Changing a minibinder against a Salmonella HEAT repeat protein

The target is a HEAT repeat domain-containing protein from Salmonella enterica.

Target sequence: MRNCENLFVFLENMFQLNKSVLIRASIINALGHFCKKDKHFEKEFINLCTKVIHDKSANVRCAIAAALSNINDNSTIPLLLCLLRDNNSAVKNWAAFSINFNQYDTEDIREEFVGMLLDTNDDIRIEVISGLAERKDERVLETIIKELKKDVIFDEIIIAAGNAGSKELLPILNELLNEFRDERIIDKINESIKKIKENVCE

Starting minibinder sequence: NFIEEFFEEFEKAYKDKDVYKFIEDIFEEILKKLDKLDGDDEDKKELIKMVKSFLEFLKKNDLSPDDAIILFPAILEIVQNVLGN

This is the structural model for those sequences.
Amino acid sequence: MRNCENLFVFLENMFQLNKSVLIRASIINALGHFCKKDKHFEKEFINLCTKVIHDKSANVRCAIAAALSNINDNSTIPLLLCLLRDNNSAVKNWAAFSINFNQYDTEDIREEFVGMLLDTNDDIRIEVISGLAERKDERVLETIIKELKKDVIFDEIIIAAGNAGSKELLPILNELLNEFRDERIIDKINESIKKIKENVCE
Amino acid sequence: NFIEEFFEEFEKAYKDKDVYKFIEDIFEEILKKLDKLDGDDEDKKELIKMVKSFLEFLKKNDLSPDDAIILFPAILEIVQNVLGN
Repeated sequence: MRNCENLFVFLENMFQLNKSVLIRASIINALGHFCKKDKHFEKEFINLCTKVIHDKSANVRCAIAAALSNINDNSTIPLLLCLLRDNNSAVKNWAAFSINFNQYDTEDIREEFVGMLLDTNDDIRIEVISGLAERKDERVLETIIKELKKDVIFDEIIIAAGNAGSKELLPILNELLNEFRDERIIDKINESIKKIKENVCE
Repeated sequence: NFIEEFFEEFEKAYKDKDVYKFIEDIFEEILKKLDKLDGDDEDKKELIKMVKSFLEFLKKNDLSPDDAIILFPAILEIVQNVLGN
């Protein structure tokens, strides 16, 4: 017999009264860790996050977005979509990470990710490219090709090309083999080519 | 490590069914240490208020022993997080 309602009323009251951003974020982080350890508190934690999702501090909103990765429950999707639309880049990035970590896939998620493909923040752009590639959403393919033509190419884009599994990416991946001498990068390109060939032969 | 020391003693006290007194003693000691720290840091002031509120909550016996397992390490994590900054 758990008195979880009184526990979370206490913590919500401390959250609402506390002026410290660090303490408010720490409350969210600590409760998120407990949800990973004991799933009985997930419903009450989701309720708290819902109540405080518009905290004035981006650090608190980042803590919420990151802590939601500890919960695999479709009821968190509306919260994560809200945080994905945040004006702060770190909040958006954490929300995208948490969506991908739990492998949520809805039309709304895909539409938000597509809208973020040209984000100037590299971490956000890489996260949503990787996310759409994993979901095999063909709308990512043009962006992957553009990223692979850049002077500096992130390893994650090479990996995303393999995950997208489209034969349209084979020509540019083969061209990249001729342009790199670094064996670590060549190995990643070959792994992605292999993934694409395996997916096409299905 | 600060949390690991208290968590081991907490598990021993829980097996002995004396968990409320143990938690109270630990957080009263934490409060004494916080009062000795220098600074007008707003985070420290808010942490002291939170620990005092937690002690009042414990004294009213609004928690089952099973619920104390959750709250005690959560509060310790918050204290460690604030003090580590």

All structures and outcomes here are computed rather than measured, so read every effect on binding as a prediction.

1. The first candidate puts leucine in place of the binder's Met50, asparagine in place of Phe54 and valine in place of Ile78. On the target, the old methionine touches Met14, the phenylalanine Phe10, and the isoleucine Ser26 and Ile27. Is this a better binder than the starting design? No, it is predicted to be far poorer. It finds no reliable placement on the target. Trading an aromatic ring for a polar amide may spoil a hydrophobic contact, though any of the changes could be responsible.

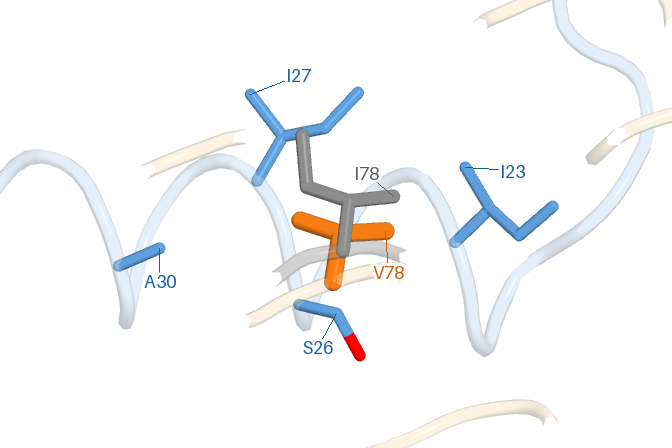
Valine in place of Ile78 near target Ile23, Ser26, Ile27 and Ala30, with the old side chain gray, the new one orange and target residues blue. Only one of the repeated predictions is pictured each time, with dashes for its possible hydrogen bonds; a bond that most other predictions lack is treated as absent in the text.

2. Now take serine in place of Asp43, aspartate in place of Glu46 and glutamate in place of Ala74. Binder Asp43 hydrogen-bonds to target Ser20 and touches Leu22, Glu46 lies along the target's Asn18–Ser20 loop, and Ala74 meets target Phe34. Is this a gain or a loss? A large predicted loss. The modelled complex is too uncertain to show contacts, but shorter side chains may miss the loop, and a charge may sit badly beside a nonpolar ring.

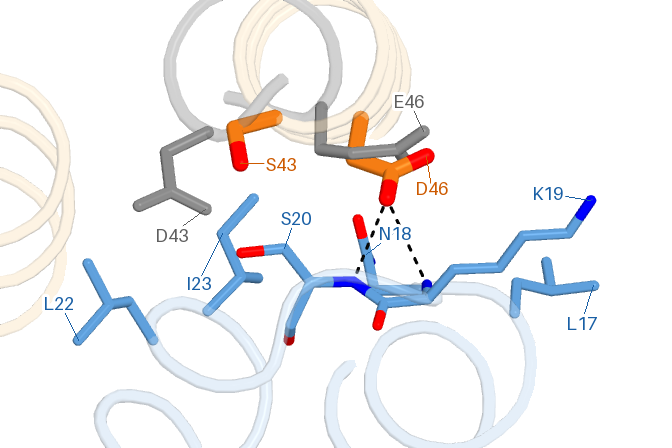
Aspartate in place of Glu46 and serine in place of Asp43, near target Asn18, Lys19, Ser20 and Leu22.

3. Next come valine in place of Glu46, beside that same loop, and asparagine in place of Glu77, which touches target Ala30 and hydrogen-bonds to target His33. Does the association become less stable? Yes, it is computed to be much less stable. No clear binding arrangement emerges. Both changes remove reach and negative charge, and their effects cannot be separated.

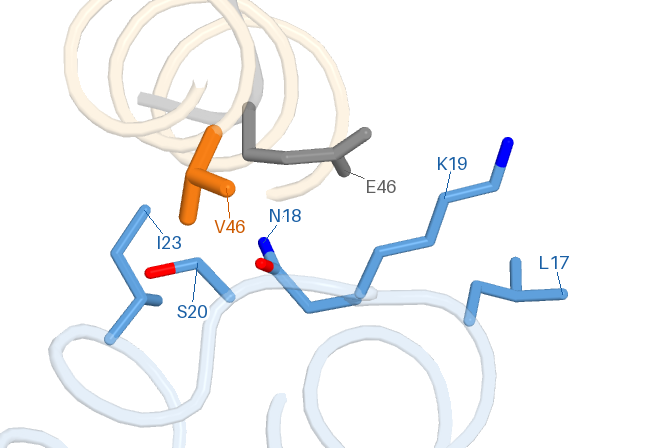
Valine in place of Glu46, laid onto the earlier design's pose near target Asn18, Lys19 and Ser20.

4. Suppose the only change is glutamine in place of Glu46, the binder's contact with target Asn18, Lys19 and Ser20. Should this candidate bind worse? Yes, it is expected to, and the starting design remains the best design so far. The candidate's position on the target is uncertain. Glutamine keeps glutamate's length and rough shape, which suggests that the loop favors the charged carboxylate itself.

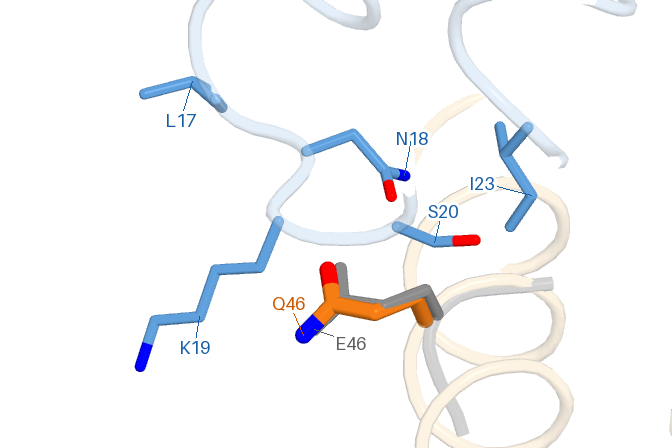
Glutamine in place of Glu46, near target Asn18, Lys19 and Ser20.

5. Consider phenylalanine in place of Met50, alanine in place of Ser53 and glycine in place of Asp62. The first two sit on the binder's third helix against target Met14, while Asp62, in a loop, grazes target Asn3 and Asn6. Gain, loss or wash? A predicted gain, and all three changes carry forward. Phe50 reaches target Phe10, Leu11 and Met14, Ala53 meets Phe10 and Met14, and Gly62 only brushes Asn3. Fuller coverage of this hydrophobic patch plausibly outweighs the contacts lost between binder Ile70 and target Phe41, and between binder Leu71 and target Phe10.

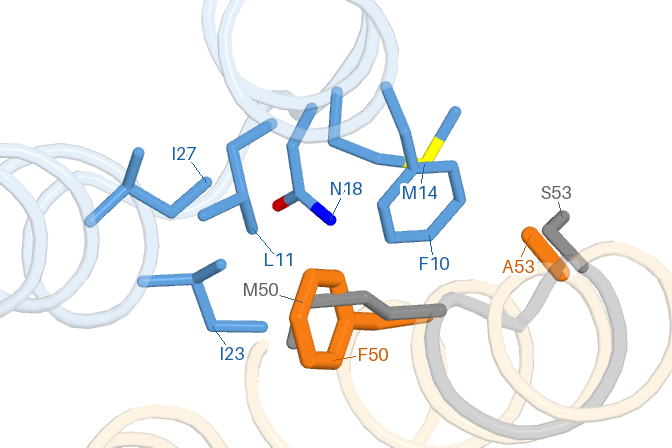
Phenylalanine in place of Met50 and alanine in place of Ser53, near target Phe10, Leu11 and Met14.

6. This candidate has aspartate in place of Glu46, methionine in place of Ile69 and aspartate in place of Val82. Glu46 now hydrogen-bonds to target Asn18 and to the backbone of Lys19, Ile69 has no lasting target contact, and Val82 rests against target Leu22 and Ile23. Does it beat the best design so far? No, predicted binding is far poorer. There is no dependable structure to inspect, but the shorter acid may fall short of the loop, while the other brings charge to a nonpolar surface.

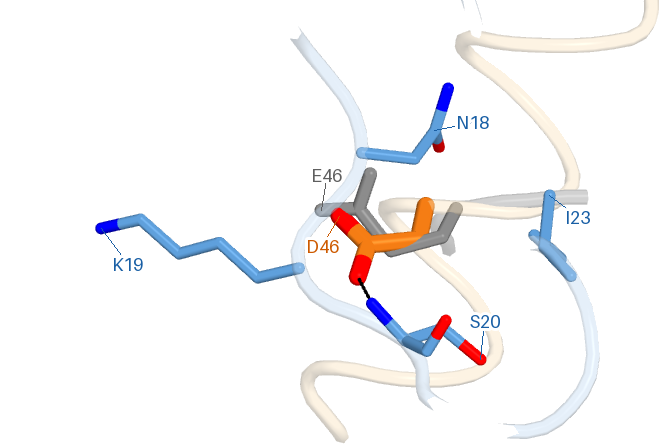
Aspartate in place of Glu46, near target Asn18, Lys19, Ser20 and Ile23.

7. Binder Asp43 hydrogen-bonds to target Ser20, and binder Phe54 leans on target Phe10. Would glutamine in place of Asp43, with isoleucine in place of Phe54, be a gain or a loss? A large computed loss. Gln43 only skims target Ser20 and Leu22. Ile54 still meets Phe10, but binder Phe50 leaves that ring and picks up target Ile23 and Ile27. Either the missing hydrogen bond or the rearranged aromatic cluster could account for the result.

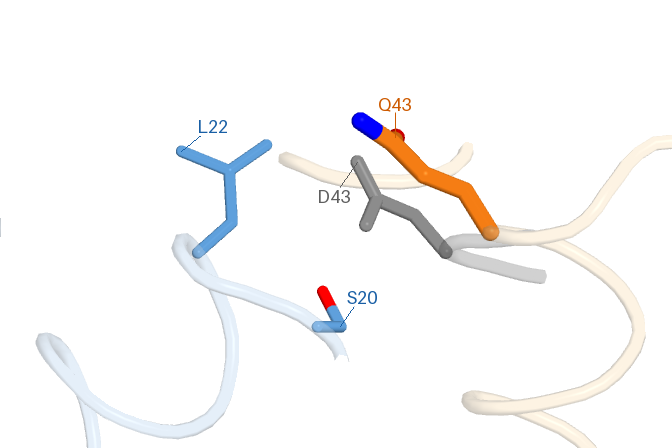
Glutamine in place of Asp43, near target Ser20 and Leu22.

8. Try alanine in place of Leu47, methionine in place of Phe50 and glycine in place of Ile78. On the target, the leucine touches Ile23, the phenylalanine covers Phe10, Leu11 and Met14, and the isoleucine meets Ser26, Ile27 and Ala30. Is the complex less stable? Yes, its predicted stability falls. The binder shifts: Ala47 hardly reaches target Ile23, Met50 lies against target Met14, Ile23 and Ile27, and Gly78 makes a backbone hydrogen bond to target Ser26. Losing so much hydrophobic bulk probably loosens the fit.

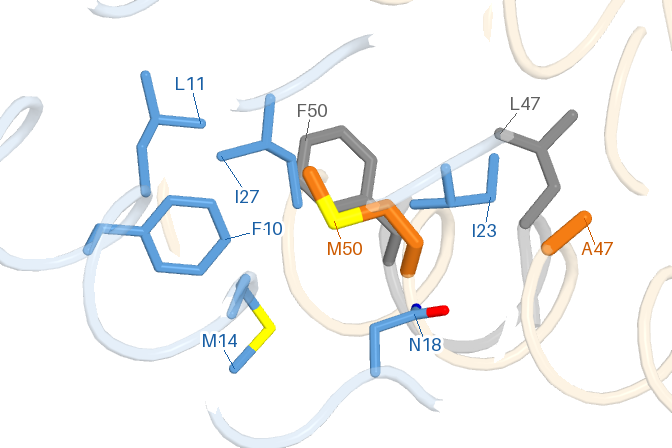
Methionine in place of Phe50 and alanine in place of Leu47, near target Phe10, Leu11, Met14 and Ile23.

9. Here histidine in place of Phe54 is the sole change, directly against target Phe10. Should binding be worse? Yes, it is expected to be far worse. The binder no longer settles convincingly on the target. Histidine is aromatic too, but smaller and more polar, so a ring alone appears not to be enough.

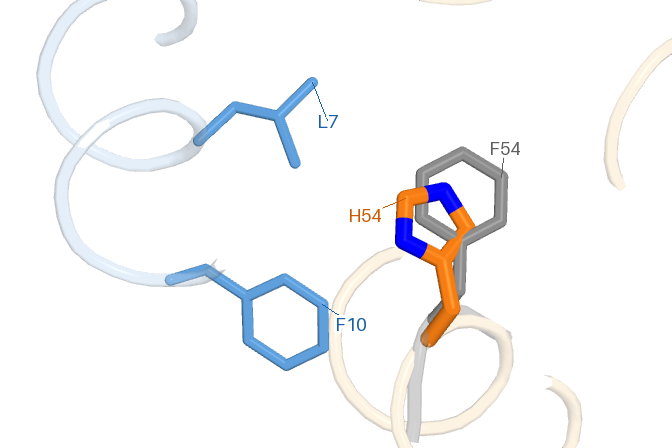
Histidine in place of Phe54, near target Leu7 and Phe10.

10. Asn61, on the binder's third helix, hydrogen-bonds to target Asn6. Is threonine in place of Asn61 a gain, a loss or a wash? A predicted wash, and asparagine stays. Thr61 makes only glancing contact with target Asn3 and Asn6. The hydrogen bond seems worth little, perhaps because water can satisfy the same groups.

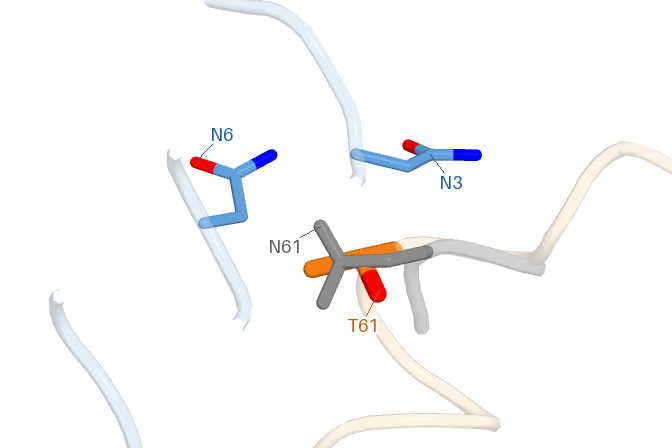
Threonine in place of Asn61, near target Asn3 and Asn6.

11. On the binder's fourth helix, Ile70 rests against target Phe34. Does valine in place of Ile70 make a better binder? No, the two are predicted to be on par, and isoleucine is kept. Val70 touches target Phe34 and Lys37, so the smaller branched side chain apparently does much the same job.

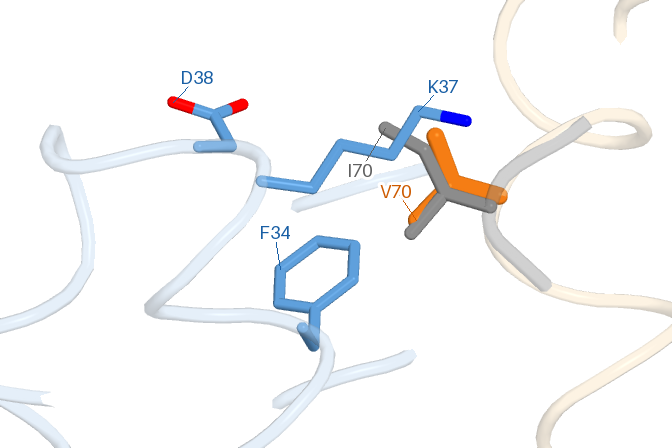
Valine in place of Ile70, near target Phe34, Lys37 and Asp38.

12. Now put glycine in place of Asp43, lysine in place of Glu46 and tyrosine in place of Asp67. The first two acids hydrogen-bond to the target's Asn18–Ser20 loop, and the third grazes target Met1, Asn3 and Cys4. Does binding gain or lose? It loses heavily in the prediction. No trustworthy placement remains. Reversing the charge at binder position 46 is a reasonable suspect, given the glutamine result, but it is not isolated here.

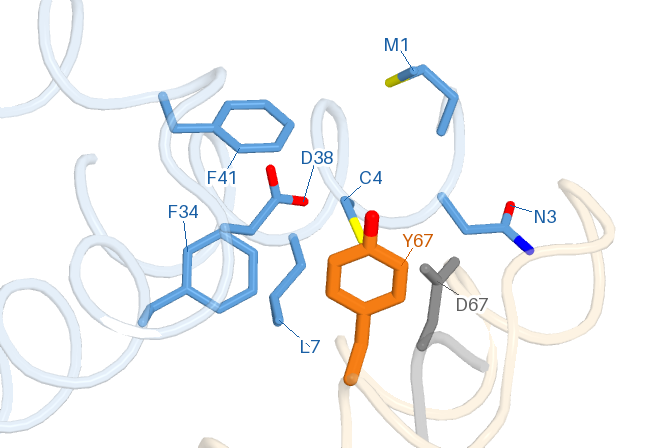
Tyrosine in place of Asp67, laid onto the earlier design's pose near target Met1, Asn3, Cys4, Leu7 and Phe34.

13. Binder Ala53 touches target Phe10 and Met14. Does lysine in place of Ala53 destabilize the association? No, computed stability is about the same, and alanine stays. Lys53 meets the same residues, presumably with its hydrocarbon stem, leaving the charged tip in water.

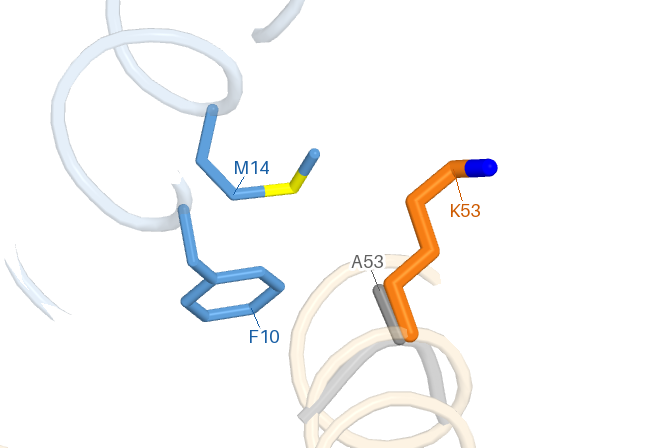
Lysine in place of Ala53, near target Phe10 and Met14.

14. Leu71, on the binder's fourth helix, sits against target Leu7. Should methionine in place of Leu71 bind worse? No, it is expected to bind better, and this becomes the best design so far. Met71 still touches Leu7, while binder Ile70 regains target Phe41. A flexible, unbranched side chain may help the helix settle, though the contacts alone explain little.

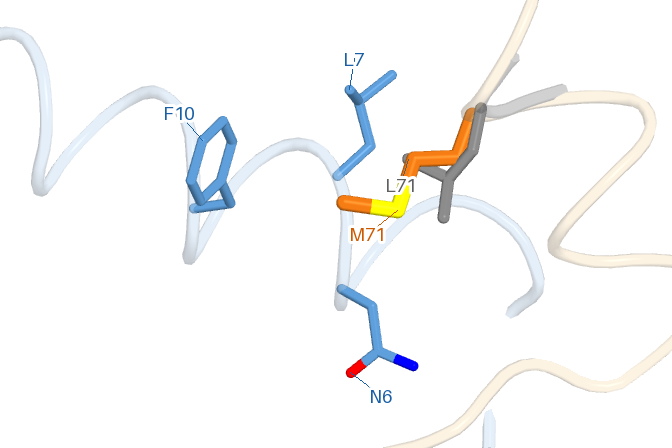
Methionine in place of Leu71 near target Asn6, Leu7 and Phe10, with the unchanged binder laid onto the candidate's pose.

15. Take serine in place of Asn1, glutamate in place of Lys12 and valine in place of Asn81. The first two binder residues make no consistent target contact, and Asn81 only brushes target Ser26, Asn29 and Ala30. Gain, loss or wash? A predicted gain, and all three are kept. The binder shifts, bringing Val81 onto target Leu22, Asp67 onto target Cys4 and Leu7, and Ile70 onto target Lys37. Binder Asp43 loses its hold on target Ser20 and Leu22, and Glu46 its packing against target Asn18. The new seating may be what helps, but no single change can claim it.

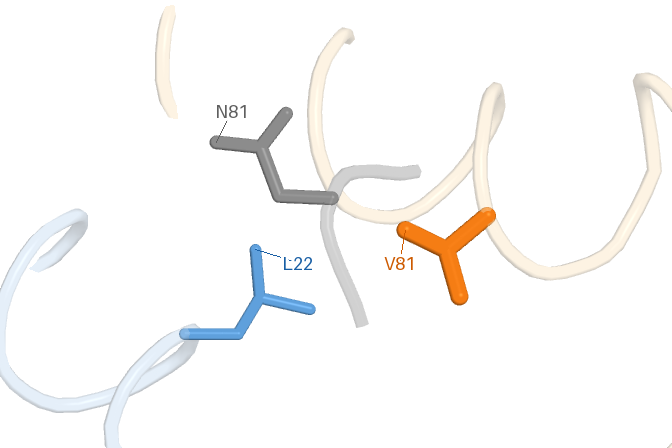
Valine in place of Asn81 near target Leu22, with the unchanged binder laid onto the candidate's pose.

16. Binder Ala74 now touches target Ser26, and binder Ile78 touches target Ile23. With isoleucine in place of Ala74 and methionine in place of Ile78, is the binder better? Yes, it is predicted to be, and both changes carry forward. Ile74 spans target Ser26, Ile27 and Ala30, whereas Met78 only skims Leu22 and Ile23. Binder Ile70 trades target Lys37 for Leu7, Glu77 loses a hydrogen bond to target Ser26, and Val81 eases off target Leu22. Filling space along the target helix may outweigh these losses, although neither change is tested alone.

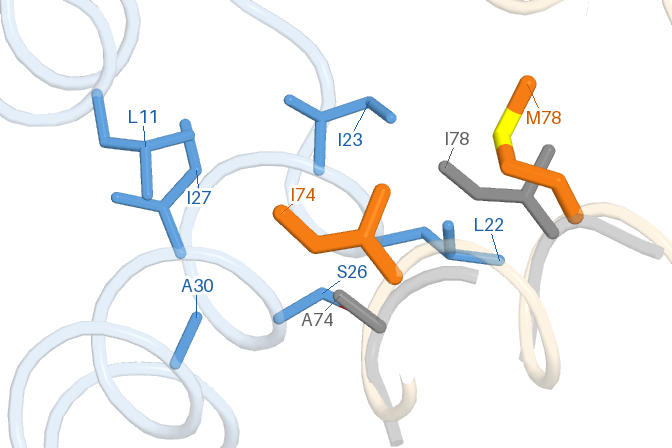
Isoleucine in place of Ala74 and methionine in place of Ile78, near target Leu22, Ile23, Ser26, Ile27 and Ala30.

17. Consider tryptophan in place of Phe54, valine in place of Asp67 and leucine in place of Val81. On the target, the phenylalanine touches Phe10, the aspartate hydrogen-bonds to the Cys4 backbone and forms a salt bridge with Lys37, and the old valine grazes Leu22. A gain or a loss? A large predicted loss. Trp54 reaches target Leu7, Phe10 and Leu11, and Leu81 meets target Leu22, but Val67 only brushes target Leu7, and binder Met71 loses Leu7 and Leu11. The larger ring may displace the methionine, and valine cannot replace the aspartate's polar bonds.

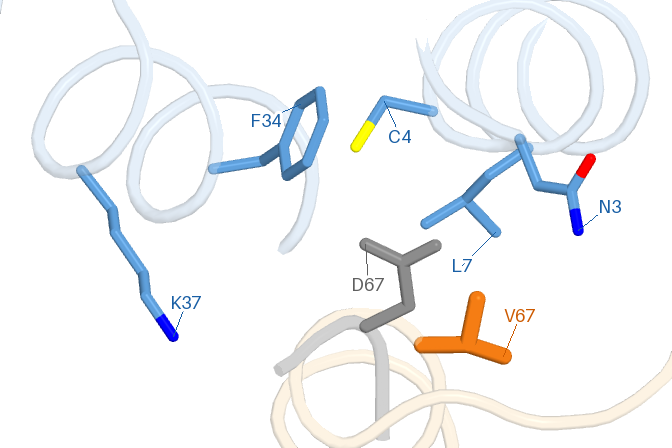
Valine in place of Asp67, near target Cys4, Leu7 and Lys37.

The best design overall is candidate 16, which is predicted to bind far better than the starting design. It carries the changes from candidates 5, 14, 15 and 16: Ser1, Glu12, Phe50, Ala53, Gly62, Met71, Ile74, Met78 and Val81.

Final sequence: SFIEEFFEEFEEAYKDKDVYKFIEDIFEEILKKLDKLDGDDEDKKELIKFVKAFLEFLKKNGLSPDDAIIMFPIILEMVQVVLGN

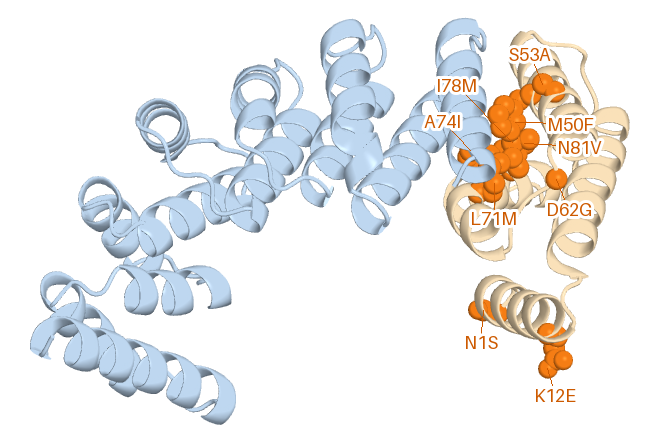
The whole final complex, with the target pale blue, the binder pale orange and side chains that differ from the start as orange spheres.

So what does this target want? The predictions favor a hydrophobic face built from the binder's third and fourth helices. Phenylalanines at binder positions 50, 54 and 57 gather around target Phe10, Met71 covers target Leu7 and Leu11, Ile70 meets target Phe34, and Ile74 lies against target Ser26, Ile27 and Ala30. Single changes support phenylalanine over histidine at 54 and methionine over leucine at 71, while the case for Phe50 and Ile74 rests on combined changes.

The predictions also favor acids flanking that face. Binder Glu46 holds the target's Asn18–Ser20 loop, where even glutamine falls short. Binder Asp67 engages target Cys4 and Lys37, though it is never changed alone. There is some freedom at binder positions 53, 61 and 70, where lysine, threonine and valine respectively leave predicted binding about the same.

Above all, the predictions argue against replacing the binder's Glu46 or Phe54, since every candidate that does so fares worse. More tentatively, because those changes never come alone, they argue against shrinking the nonpolar side chains at binder positions 47, 50 and 78, or putting acids at 74 and 82.